User: The target is the bacterial RNA-binding protein KhpA: MPETMTGELVEYLAKVLVDHPEAVSVTEEVHGDRVTVHLTVHEDDYGKVIGKGGRIATSLRTLAKVAAVREDVRVNVEIGH

The starting binder is a nanobody, numbered sequentially along its chain: QVQLVESGGGLVQAGGSLRLSCAASGITISGYSMAWYRQDPGKQRALVARIFSGGSTYYDDSVKGRFTISRDNAKNTVHLQMNSLKPEDTAVYYCNAATFFTGENYWGQGTQVTVSS

Predicted starting complex, target first:
Amino acid sequence: MPETMTGELVEYLAKVLVDHPEAVSVTEEVHGDRVTVHLTVHEDDYGKVIGKGGRIATSLRTLAKVAAVREDVRVNVEIGH
Amino acid sequence: QVQLVESGGGLVQAGGSLRLSCAASGITISGYSMAWYRQDPGKQRALVARIFSGGSTYYDDSVKGRFTISRDNAKNTVHLQMNSLKPEDTAVYYCNAATFFTGENYWGQGTQVTVSS
């Protein structure tokens, strides 16, 4: 379970976007002044989370930054499969 | 009827230490992101330290290595150990408890920390 607000948001959005929500995994690493959120999805869903031209991934990262402001943390989102 | 009550503030000389405590009632803190914020006159509250529900910690650069946030879910308390205090640490310190999806955001009344040179 994610412990950061950014992780919670990323998990929620990913599960809505994919065909295999049970395979969605979010892990978080807190390193000093930043949080890295690792989103992993089923290989068949990777394209859905990246989107055409990377548009979905860009939107996810933008929203993640807004959630991070609410906790006053710096965030980076990494997406994989 | 949620309350966060801070204690442990006061006047201390530079180089000294204080331990702030935050006692919560009306909520069980184990599911909350807990934090200490500070407020300087005429400014918005600024994050000092955060301890996430899973125990990971996050610090403002100005306090790293000097301050330690901790939580005790069994006692429903959060602490800020403030070491090597400097005059610029002088502020009102607030305890904060927050969730994301349920939108909870609770604040204490604050405790004054004053560090003399």

All structures and binding effects here are computed, not measured.

In the binder's CDR2, the G54 backbone hydrogen-bonds to target E3. Y58 rests against target V30, D33, R34 and V73 and hydrogen-bonds to the D33 and R74 backbones. Does G54Y with Y58N strengthen the predicted hold?

Advisor: No, predicted binding gets far weaker, with no reliable pose. Asparagine may be too small to replace the Y58 ring, but this trial cannot separate the swaps.

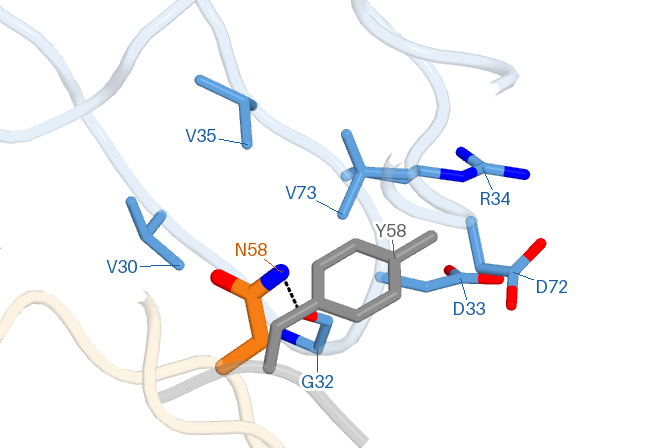
Y58N near target V30, D33, R34 and V73, with the old side chain gray, the new one orange and target residues blue. Dashes in these pictures mark polar contacts in a single prediction; the description keeps to bonds found in a majority of the models.

User: Binder E104, in CDR3, has no lasting target contact. Does E104D retain less predicted affinity than the starting design?

Advisor: Yes, it is predicted to retain less, and its placement becomes uncertain. The contacts do not explain why.

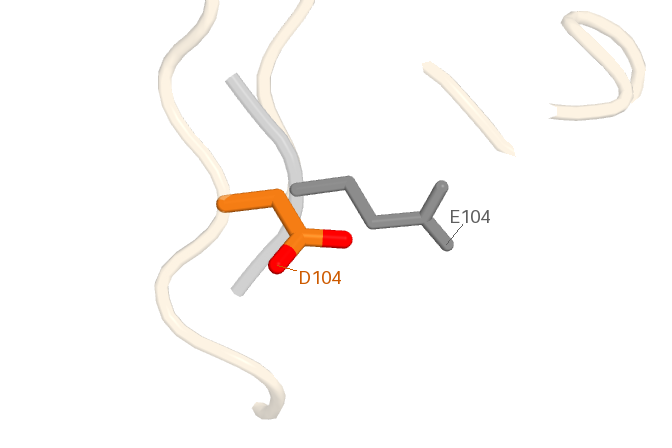
E104D, with no target residue close enough to draw.

User: In CDR2, R50 lies against target E71 and hydrogen-bonds to its backbone. What would you expect from R50Q?

Advisor: Expect much weaker binding. No dependable pose emerges, perhaps because glutamine lacks arginine's reach and positive charge beside this acidic patch.

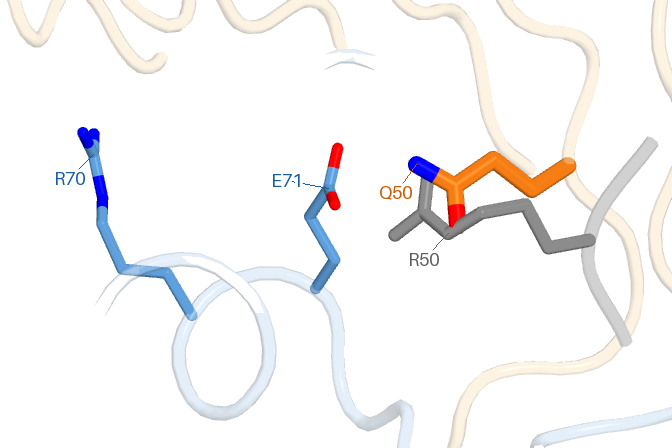
R50Q beside target R70 and E71.

User: Y59, in CDR2, only grazes target G32. Is predicted binding preserved, improved or reduced following Y59I?

Advisor: Roughly preserved in the prediction, so the starting design stays. I59 makes no stable contact. Binder Y58 gains target G32 but loses V73 and its bond to the D33 backbone, while binder Y37 stops packing against target D72.

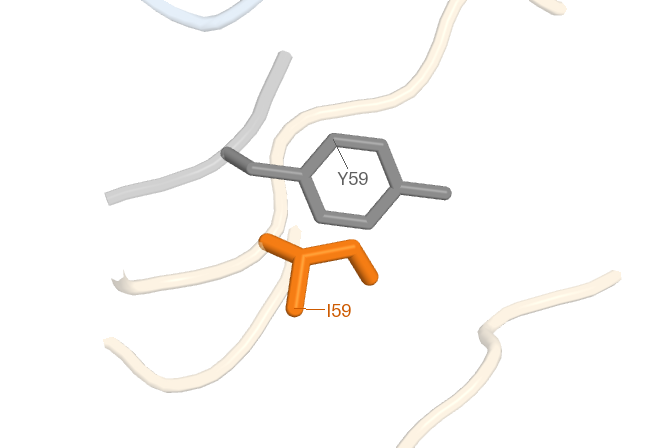
Y59I, with no target residue near enough to show.

User: CDR2's F52 nestles among target E3, T4, V30 and E71. Estimate whether F52M improves, impairs or maintains binding.

Advisor: It likely impairs binding severely, and no trustworthy pose is predicted. Flexible methionine may fill this site less well than a flat ring.

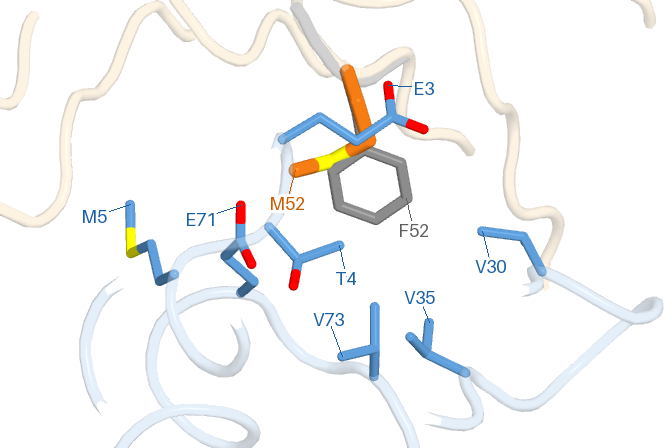
F52M overlaid on the earlier pose, among target E3, T4, V30 and E71.

User: S33, in CDR1, hydrogen-bonds to target E71. Does S33G strengthen the modelled grip?

Advisor: No, modelled binding gets far weaker and the pose is unresolved. Glycine removes the hydroxyl, which probably helps anchor E71.

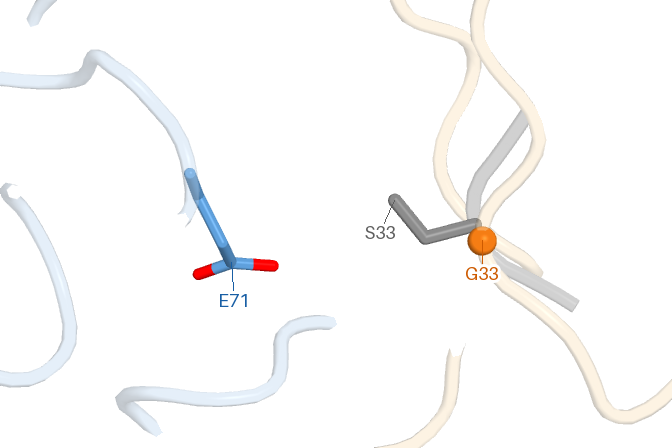
S33G beside target E71.

User: Back at Y59, which brushes target G32, does Y59Q retain less predicted affinity than the starting design?

Advisor: No, it is predicted to hold far more, and becomes the best design so far. Q59 has no persistent target contact. However, binder R50 gains a salt bridge to target D72, and binder S33 and Y58 settle against target E71 and G32, respectively. Binder Y37 loses its packing against D72, and Y58 its bond to the D33 backbone. The benefit seems indirect, possibly through the R50 and S33 contacts, which Y59I does not gain.

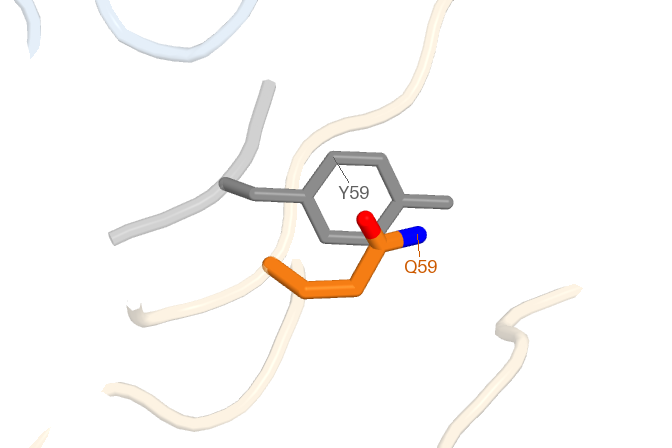
Y59Q, with no target residue within drawing range.

User: With Q59 carried forward, what would you expect from G54Y alone, where the glycine backbone bonds to target E3?

Advisor: Expect far weaker binding, without a reliable pose. In this version of the loop, tyrosine may disturb the turn that meets E3.

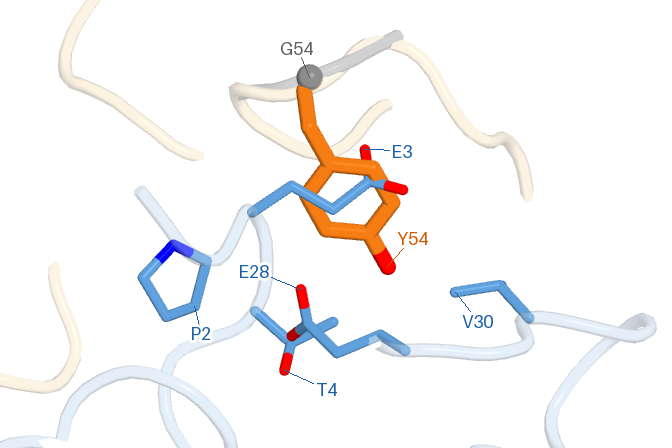
G54Y overlaid on the earlier pose, near target P2, E3 and T4.

User: S53, in CDR2, hydrogen-bonds to the target's E3 backbone. Is predicted binding preserved, improved or reduced following S53K?

Advisor: Predicted binding improves, and the swap is kept. K53 lies along E3 and forms a salt bridge with E8 on a target helix. That charge pairing plausibly outweighs a lost bond between binder Y58 and the target's E71 backbone.

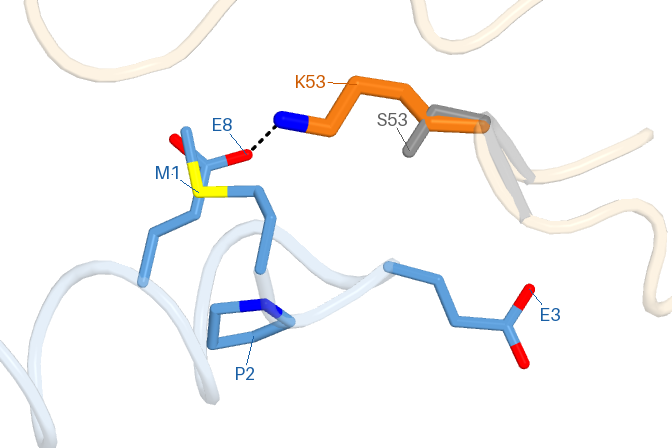
S53K near target E3 and E8.

User: Given those contacts with target E3 and E8, estimate whether K53Y improves, impairs or maintains binding.

Advisor: The prediction is impaired binding, so K53 stays. Y53 touches target E3, T4 and M5 and hydrogen-bonds to E8 and the E3 backbone. Binder G54 shifts its bond to the E3 backbone, and G55 loses its bond to E3. The extra packing apparently cannot repay the lost salt bridge and altered loop bonds.

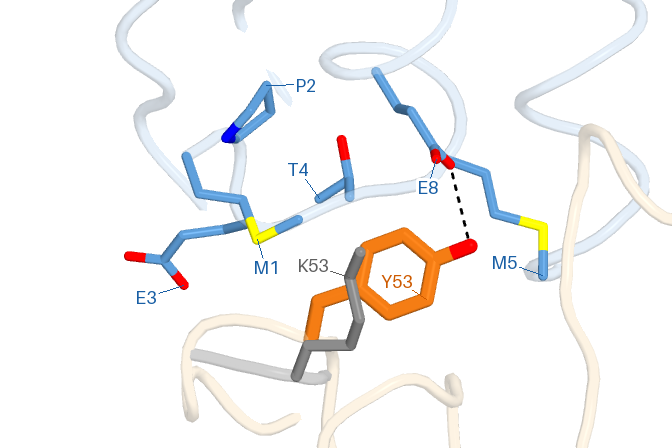
K53Y near target E3, T4, M5 and E8.

User: Binder F52 now touches target V73 as well as E3, T4, V30 and E71. Does F52L strengthen the predicted hold?

Advisor: No, predicted binding weakens. L52 keeps only E3 and V30, although binder Y58 regains its bond to the target's E71 backbone. As with methionine, being hydrophobic seems insufficient without the ring's breadth.

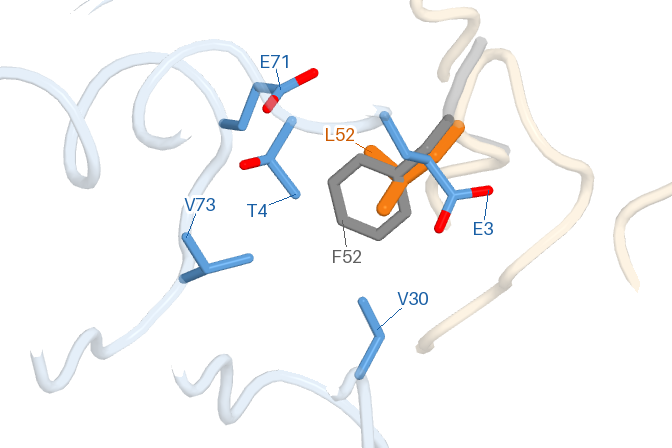
F52L among target E3, T4, V30, E71 and V73.

User: In CDR2, S56 hydrogen-bonds to target E3 and touches V30, while Y58 leans on target G32 and D33. Does S56W with Y58D retain less predicted affinity than the best design so far?

Advisor: Yes, far less is predicted, with no settled pose. Tryptophan removes a small hydroxyl partner for E3, and aspartate may repel D33. Either could be responsible.

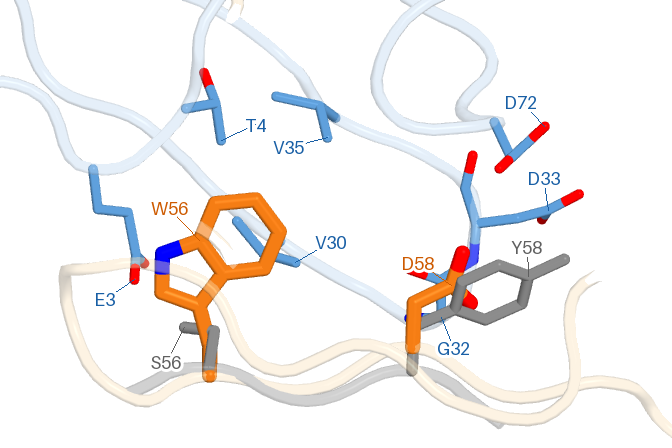
S56W and Y58D overlaid on the earlier pose, near target E3, V30, G32 and D33.

User: The backbone of CDR3's T99 hydrogen-bonds to target R70, and Y58 still meets target G32 and D33. What would you expect from Y58H with T99V?

Advisor: Expect much weaker binding and an uncertain placement. Histidine may cover less surface, or valine may reshape CDR3, but neither is tested alone.

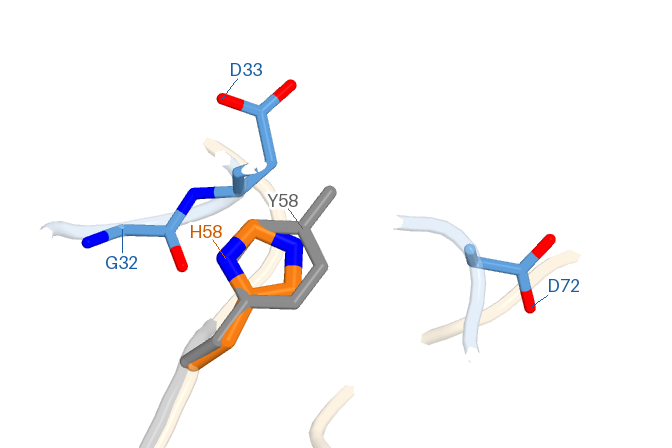
Y58H near target G32, D33 and D72.

User: Binder S33 bonds to and rests against target E71, while S56 engages target E3 and V30. Is predicted binding preserved, improved or reduced following S33D with S56R?

Advisor: Sharply reduced in the prediction, with no credible pose. Aspartate could repel E71, and arginine could crowd E3 despite its favorable charge. Their separate effects are unknown.

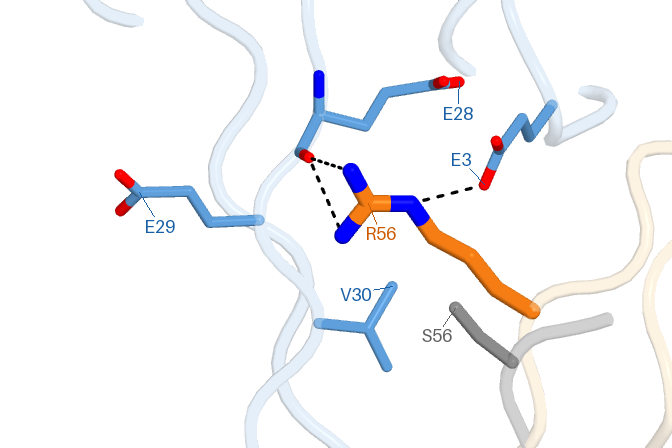
S56R near target E3, E28, E29 and V30.

User: Binder G54 still bonds to target E3 through its backbone. Estimate whether G54L improves, impairs or maintains binding.

Advisor: It is predicted to roughly maintain binding and is not kept. L54 preserves the bond and adds contact with E3, suggesting that a larger side chain can fit here.

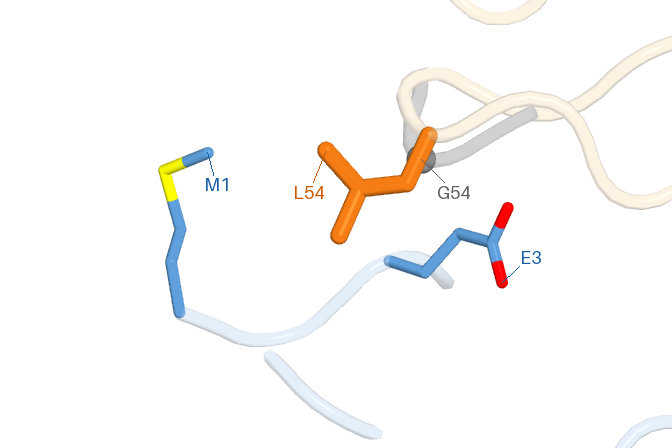
G54L beside target M1 and E3.

User: CDR3's F100 sits against target M5, L9, A67 and R70, and G54 has its bond to target E3. Does G54Y with F100L strengthen the modelled grip?

Advisor: Yes, modelled binding strengthens, and both swaps are kept. Y54 retains the backbone bond and lies against target M1 and E3, while L100 touches only M5 and L9. Neither earns the credit alone. Since G54Y fares badly earlier, its effect probably depends on K53, L100 or both.

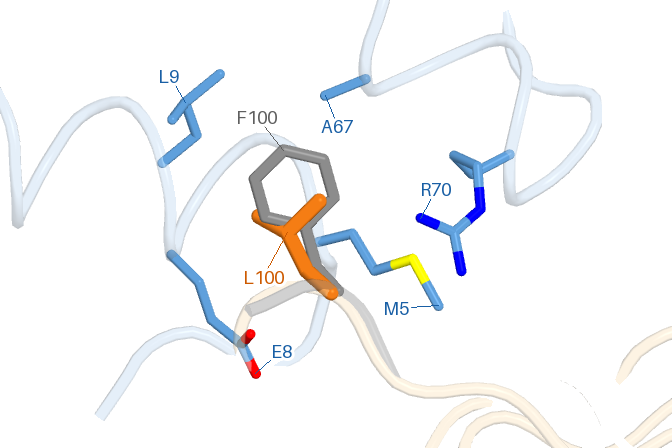
F100L among target M5, L9, A67 and R70.

User: Which design is best overall?

Advisor: The one carrying S53K, G54Y, Y59Q and F100L, with a confidently modelled interface and far better predicted binding than the start: QVQLVESGGGLVQAGGSLRLSCAASGITISGYSMAWYRQDPGKQRALVARIFKYGSTYQDDSVKGRFTISRDNAKNTVHLQMNSLKPEDTAVYYCNAATLFTGENYWGQGTQVTVSS

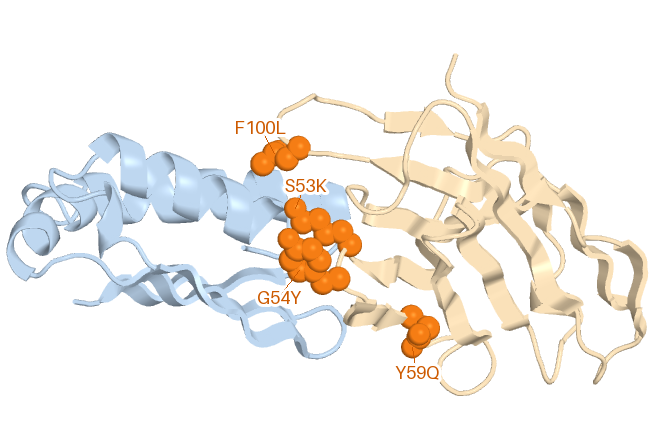
The final complex, with the target pale blue, the binder pale orange and the changed side chains as orange spheres.

User: What does this target want from a binder?

Advisor: The predictions favor positive charges and hydrogen-bond donors facing its acidic residues: binder R50 at target E71 and D72, K53 at target E8, the small S33 hydroxyl at target E71, and S56 with the neighboring backbone at target E3.

They also favor aromatic F52 against target V30 and V73, and probably Y58, though it is only replaced in paired swaps. Hydrophobic L100 and F101 cover the target helix around M5, L9 and Y12. Glutamine at binder position 59 appears to help indirectly, while Y54 is favored only alongside K53 and L100.

The predictions argue against losing the F52 ring, the S33 hydroxyl or the charges of R50 and K53, and against shortening E104. More tentatively, they disfavor acids at binder positions 33 and 58 and bulk at 56.